# Side-chain replacements in a minibinder against a THUMP domain

A binder to this site must fit against a helix whose small residues are flanked by aromatic, aliphatic and charged side chains. Covering the nonpolar surface is favorable, but any polar group that loses its water needs a new partner. The target is the THUMP domain of a probable tRNA sulfurtransferase from Clostridium perfringens, and the binder is an 80-residue miniprotein. All structures and binding effects here are model predictions, and experiments might show something different.

Target sequence: DGVIERVKKVFGVKELCLVTQVTGDFDSIKEEGLKKIKESKAKSFKVETNRANKKFPMNSMEVSRAVGGYILSELGDEIEVDIHNPECKLYVEIRGNAYVFTDK

Starting binder sequence: NDEGELLEEELRSLLYEYPMPKAARMQLRSLLRKMRRGEMSRRERRREILRFLRQVEADPNADPDLKEKVREMVRKFLAQ

A model of the two together, with the target as the first chain:
Amino acid sequence: DGVIERVKKVFGVKELCLVTQVTGDFDSIKEEGLKKIKESKAKSFKVETNRANKKFPMNSMEVSRAVGGYILSELGDEIEVDIHNPECKLYVEIRGNAYVFTDK
Amino acid sequence: NDEGELLEEELRSLLYEYPMPKAARMQLRSLLRKMRRGEMSRRERRREILRFLRQVEADPNADPDLKEKVREMVRKFLAQ
Repeated sequence: DGVIERVKKVFGVKELCLVTQVTGDFDSIKEEGLKKIKESKAKSFKVETNRANKKFPMNSMEVSRAVGGYILSELGDEIEVDIHNPECKLYVEIRGNAYVFTDK
Repeated sequence: NDEGELLEEELRSLLYEYPMPKAARMQLRSLLRKMRRGEMSRRERRREILRFLRQVEADPNADPDLKEKVREMVRKFLAQ
């Protein structure tokens, strides 16, 4: 429910996206993030993380940098980061579990 | 191997956080692959990581913010 409200704020009432739930650990989050970016076929991306679970050992910026770095390390020149006008925004919502989705 | 895992993640984050010339990106990706596969001794890993960081630090065309971050990493690395 809180995740749905976060998605609504990102996309408004115009469109709902598919949200994938994974266990709330970094390895699960990064692997799902990579999968979503590959599926998007985008050539540029940005990671936006919201950490509702304040006990998660990484802050939102650390998660975004680490997930983004993982994706770049795996995909190389196939994709690039564009903070201002990405083709795909990868969203990570961290609660007890984590929720990963894109605007594609 | 907590120290190695933290440093590996810090290095990987550089790819996302800063623009980097293609050659430097390829070198970093290669280094990260070797670290993940366990292909280097601890001593060799330290030398290769420091070599990479120094190359970025000395590159006149490298992003100034990246160079400042790299200087900080070198200081932290040598303090160990």

In the starting binder, helix 1 meets the target through E9, R12, S13, L15, Y16 and E17. Helix 2 places K22, R25, R29 and R36 along the target's stretch from S73 to D77. Each trial makes one replacement in the parent, the best design up to that point, and is compared with it.

## Helix 1 against the target helix

Trial 1 replaces L with Y at position 15, and predicted binding is greatly reduced. The leucine rests against target L72 and S73, whereas the tyrosine variant has no reliably modelled pose. A longer, rigid ring probably fits this space poorly.

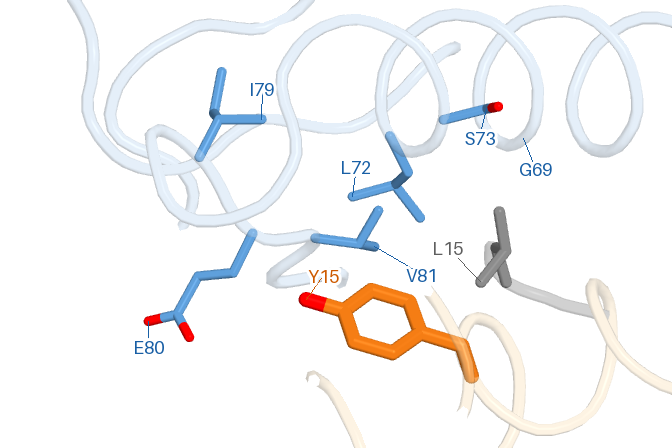
L to Y at position 15, with the old side chain gray, the new one orange and target residues, including L72 and S73, blue. In every panel, a dashed line is a polar contact in that particular model; the description keeps to bonds found in a majority of the models.

Trial 2, E to K at position 17, scores far below the parent. The glutamate lies against target R65 and forms a salt bridge with it. With lysine the complex is uncertain, plausibly because an attraction becomes a repulsion.

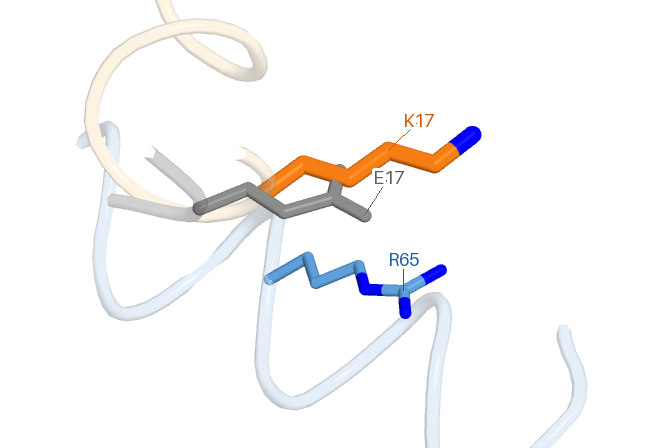
E to K at position 17, beside target R65.

In trial 3, R to G at position 12, computed binding goes up sharply. The arginine lies across target G69, Y70 and S73, while glycine only grazes target R65 and G69. Binder R33 gains a salt bridge to target E74, and binder R36 settles against target Y70, though near the like charge of target K30. Glycine usually costs a helix stability, so the gain suggests that removing bulk lets helix 2 sit better. The G12 variant becomes the parent.

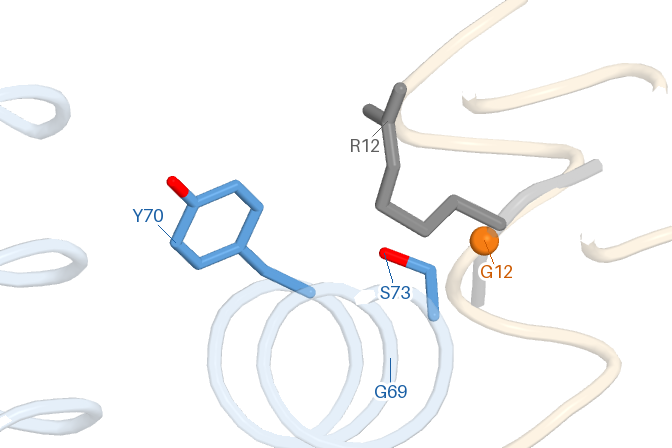
R to G at position 12, facing target G69, Y70 and S73.

## Helix 2 near target E74

Trial 4, R to S at position 36, is much less likely to bind, by the model. The arginine touches target Y70, hydrogen bonds to target S73 and pairs with target E74; serine keeps only the Y70 contact. Binder Y16 also loses some packing, and binder K22 loses its salt bridge to target D77. A new pairing of binder E8 with target K30 apparently does not compensate.

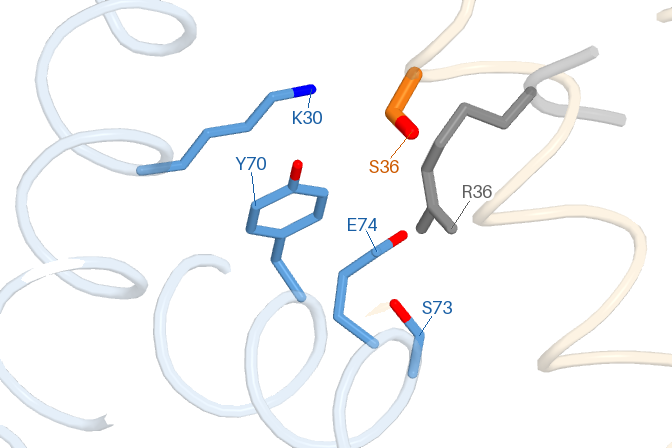
R to S at position 36, with target K30, Y70, S73 and E74.

## The pocket beside target R65

Trial 5, Y to L at position 16, greatly reduces predicted binding. The tyrosine sits among target F45, V47, R65, G68, L72, V81 and I83 and hydrogen bonds to the V47 backbone. Leucine yields no dependable pose. It is hydrophobic, but presumably too short to fill this pocket, and its side chain cannot hydrogen bond.

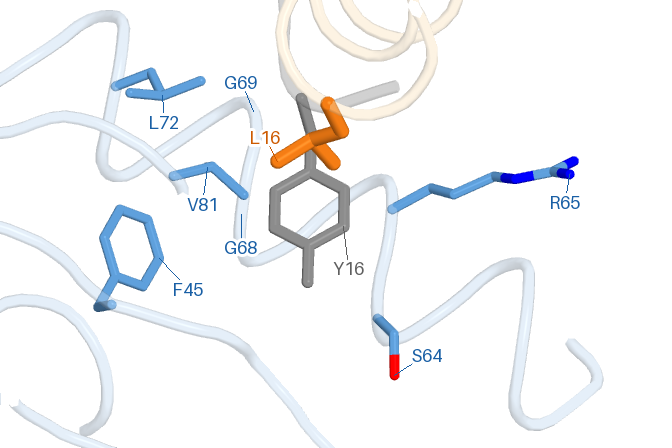
Y to L at position 16, among target F45, R65, G68, L72 and V81.

With Y to V at position 16 in trial 6, computed binding goes down steeply. The model cannot place this binder with confidence. Valine likely leaves even more of the tyrosine's pocket empty, and its β-branching is less suited to a helix.

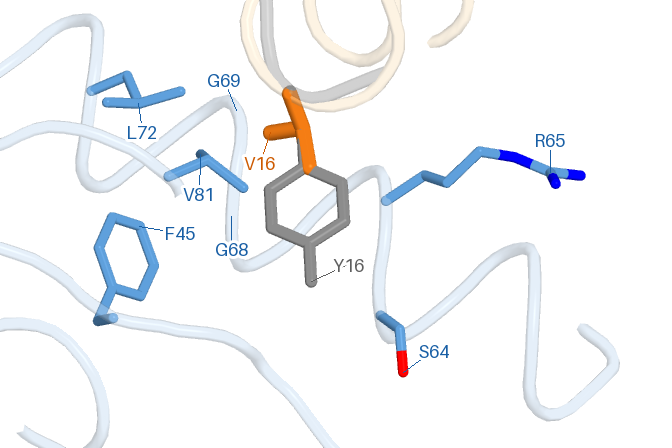
Y to V at position 16, laid onto the parent's pose near target F45, L72 and V81.

Trial 7, Y to F at position 16, scores far below the parent. Phenylalanine keeps the ring and lacks only the hydroxyl, yet the pose is again unreliable. This points to the hydrogen bond with target V47, since a ring alone would cover a polar backbone group without giving it a partner.

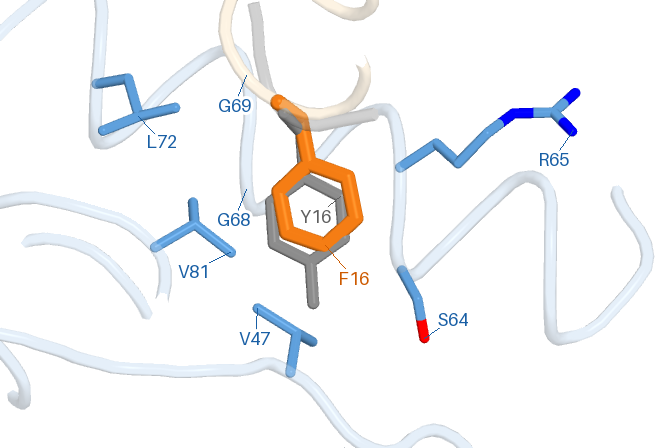
Y to F at position 16, with target V47, R65, G68 and L72.

In trial 8, E to F at position 17, the design is far less likely to bind, by the model. No convincing complex emerges. An aromatic ring can stack on arginine, but here it seems a poor substitute for the glutamate's salt bridge to target R65.

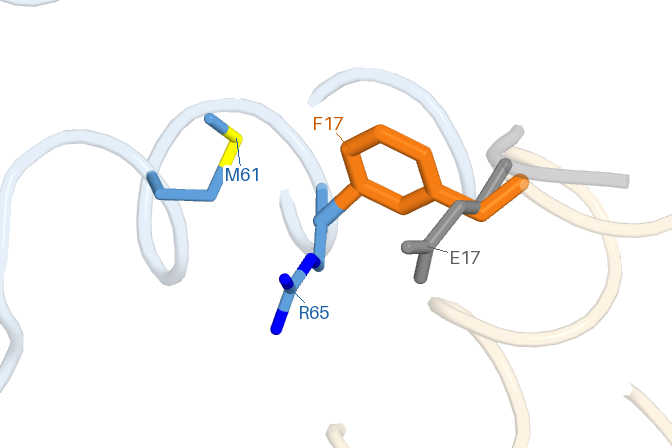
E to F at position 17, near target M61 and R65.

Trial 9, Y to E at position 16, sharply reduces predicted binding. The binder's placement is unresolved. Glutamate gives up the ring's packing against target F45, L72 and V81, and burying its charge among them would probably be costly.

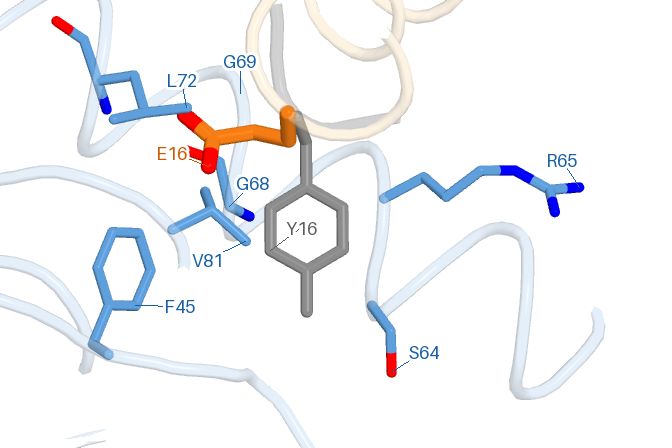
Y to E at position 16, laid onto the parent's pose near target F45, R65, L72 and V81.

## Around target L72, S73 and E74

Trial 10, L to V at position 32, improves predicted binding. The leucine presses on target S73, which valine only brushes. Binder R33 gains a hydrogen bond to that serine's backbone, while binder R25 loses its salt bridge to target D77. The shorter side chain may give its neighbor room to approach. V32 joins G12 in the parent.

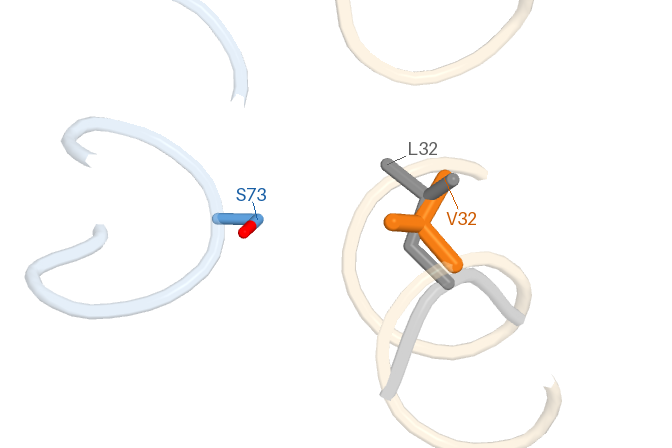
L to V at position 32, beside target S73.

In trial 11, Y to I at position 16, computed binding goes down by a wide margin. The model finds no trustworthy pose. Like leucine and valine, isoleucine lacks both the ring and the hydroxyl that reaches target V47, which likely explains the similar result.

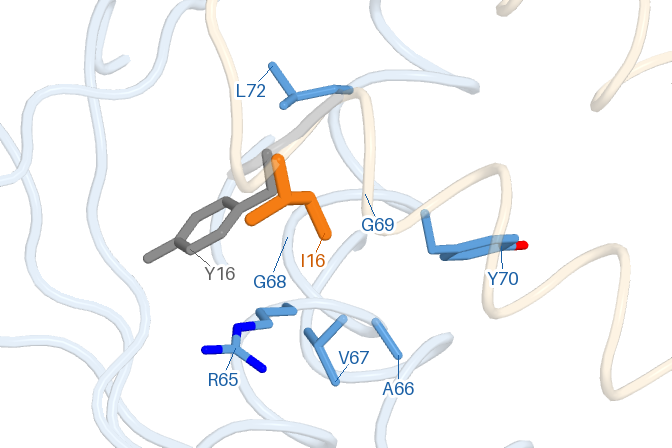
Y to I at position 16, laid onto the parent's pose near target R65, G68, G69 and L72.

Trial 12, R to H at position 36, scores below the parent. Histidine stays against target Y70 and hydrogen bonds to target K30, but lacks the arginine's links to target S73 and E74. Binder R33 also loses its hydrogen bond and salt bridge to those residues. Binder R37 pairs with target E74 instead, apparently an incomplete substitute.

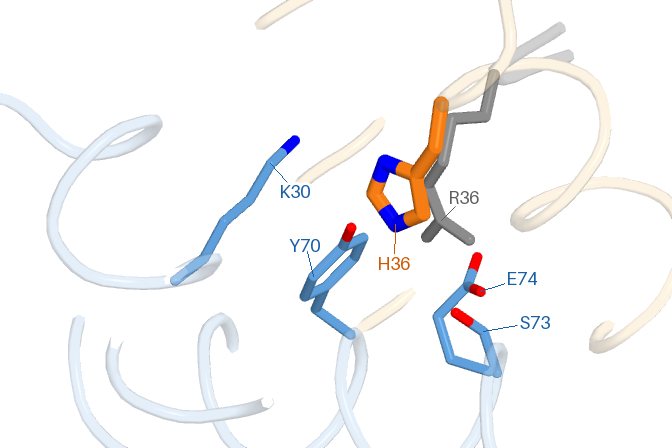
R to H at position 36, with target K30, Y70, S73 and E74.

With R to N at position 33 in trial 13, predicted binding is reduced. Asparagine preserves the hydrogen bond to the backbone of target S73, but loses the packing there and the salt bridge to target E74. Binder K22 also parts from target D77. Arginine's length and charge thus seem to contribute beyond its hydrogen bond.

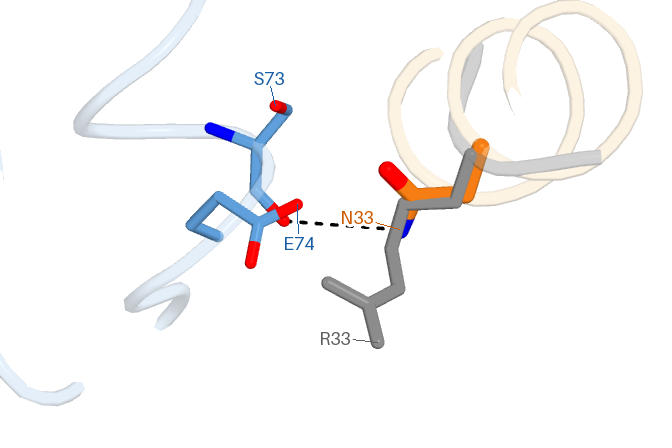
R to N at position 33, facing target S73 and E74.

## Helix 1 at target A66

Trial 14, S to Y at position 13, is much less likely to bind, by the model. The serine touches target R65 and hydrogen bonds to the backbone of target A66. Tyrosine leaves the pose uncertain, probably because the helices approach too closely here to admit a ring.

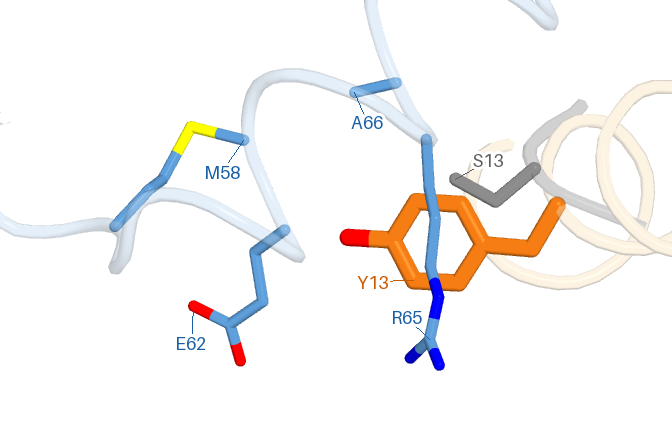
S to Y at position 13, near target M58, E62, R65 and A66.

Trial 15, S to E at position 13, scores far below the parent. Glutamate contacts target R65 and A66 and even forms a salt bridge with the arginine. However, the serine's hydrogen bond is gone, as is the one from binder R33 to the backbone of target S73. A close fit may matter more here than an added charge pair.

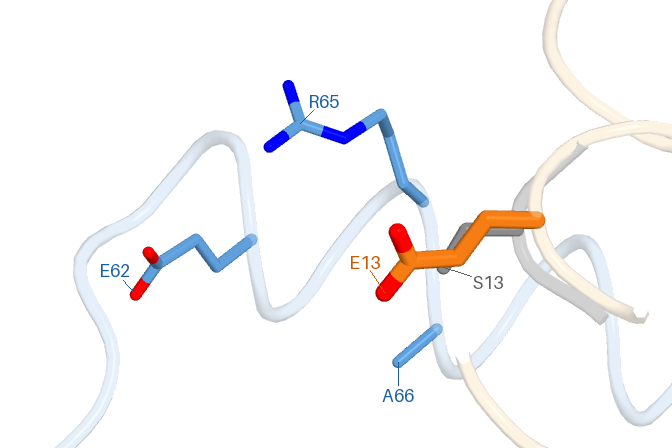
S to E at position 13, near target E62, R65 and A66.

## Charge pairs with target E74 and R65

Trial 16 repeats R to S at position 36, now in the parent carrying V32, and computed binding goes down. Serine again retains contact with target Y70 without reaching target S73 or E74, and binder K22 again separates from target D77. The drop is smaller than in trial 4, a difference the contacts do not clearly explain.

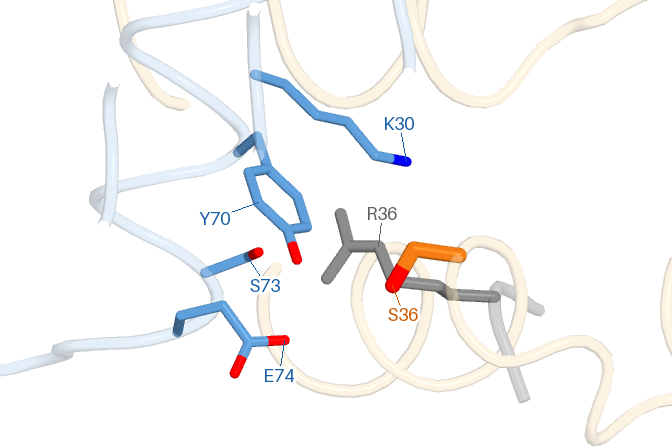
R to S at position 36, beside target K30, Y70, S73 and E74.

In trial 17, E to L at position 17, predicted binding is reduced. Leucine still lies against target R65 but cannot pair with its charge, and binder S13 and R33 lose their hydrogen bonds to the target backbone. Together with the lysine and phenylalanine variants, this suggests a preference for negative charge here.

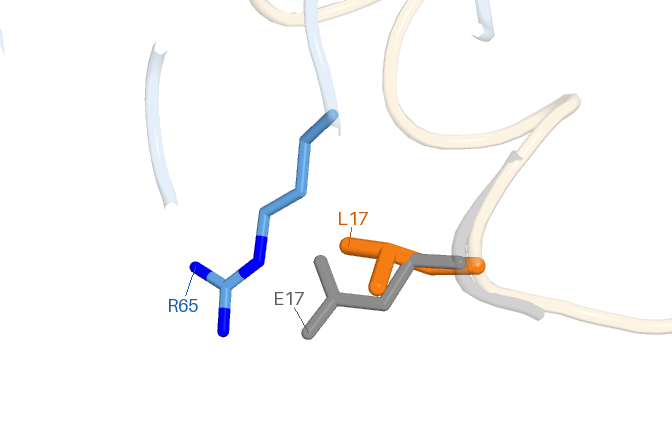
E to L at position 17, beside target R65.

Trial 18, R to A at position 33, scores far below the parent. Alanine makes no lasting contact with the target, giving up the arginine's links to target S73 and E74. The penalty exceeds that for asparagine, plausibly because asparagine retains the backbone hydrogen bond.

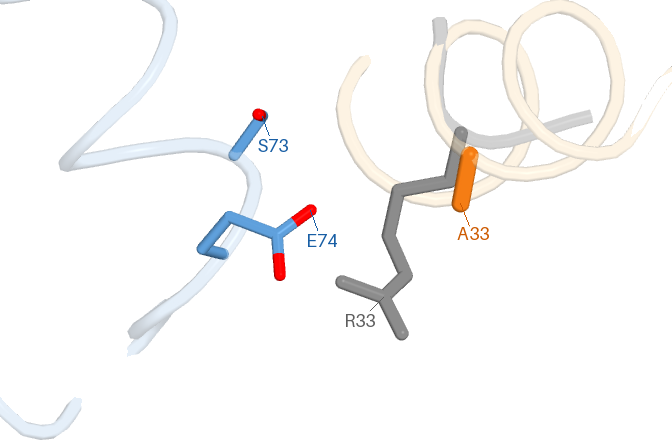
R to A at position 33, facing target S73 and E74.

## The edge at target F26

With E to I at position 9 in trial 19, the design is more likely to bind, by the model. Both side chains touch target F26, but nonpolar isoleucine is presumably the better partner for a phenyl ring. Binder R25 also regains its salt bridge to target D77. I9 is carried forward.

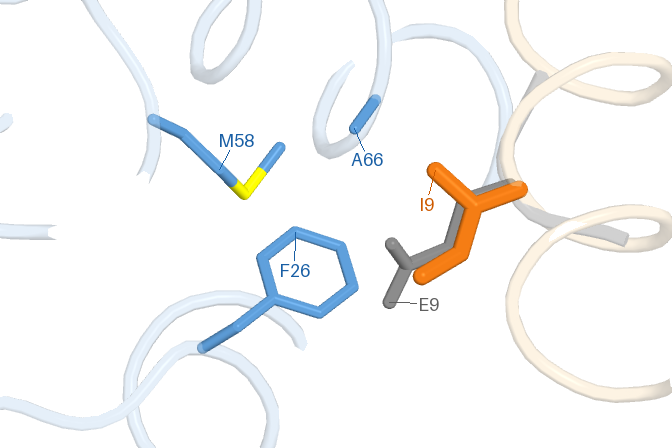
E to I at position 9, near target F26, M58 and A66.

## The whole interface

The best design of the series combines E to I at position 9, R to G at position 12 and L to V at position 32. Its predicted binding is far above that of the starting binder, and its interface is modelled with confidence.

Final binder sequence: NDEGELLEIELGSLLYEYPMPKAARMQLRSLVRKMRRGEMSRRERRREILRFLRQVEADPNADPDLKEKVREMVRKFLAQ

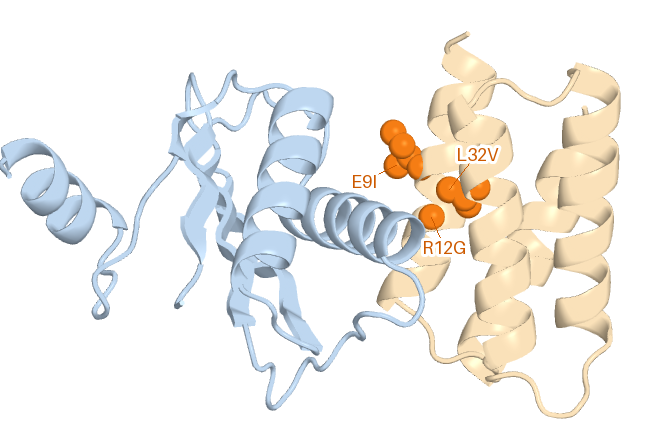
The final complex, with the target pale blue, the binder pale orange and side chains that differ from the start as orange spheres.

Against this target, the predictions favor a tyrosine at binder position 16 that fills the pocket and hydrogen bonds to the backbone of target V47. Aliphatic residues, glutamate and even phenylalanine fare much worse there. Around it, they favor leucine at 15 against target L72, a small serine at 13, glutamate at 17 opposite target R65 and a nonpolar side chain at 9 against target F26.

On helix 2, they favor long, positively charged side chains. Binder R33 and R36 engage target S73 and E74, and each shorter replacement tried lowers computed binding. Binder K22 and R25 pair with target D77 and binder R29 bonds to the nearby target backbone, although no trial tests these positions directly.

The predictions also favor less bulk where the chains pass closely, with glycine at binder position 12 and valine at 32. They disfavor large rings at 13, 15 and 17, loss of the charge pairs with target R65 and E74, and a new salt bridge that comes at the cost of backbone hydrogen bonds.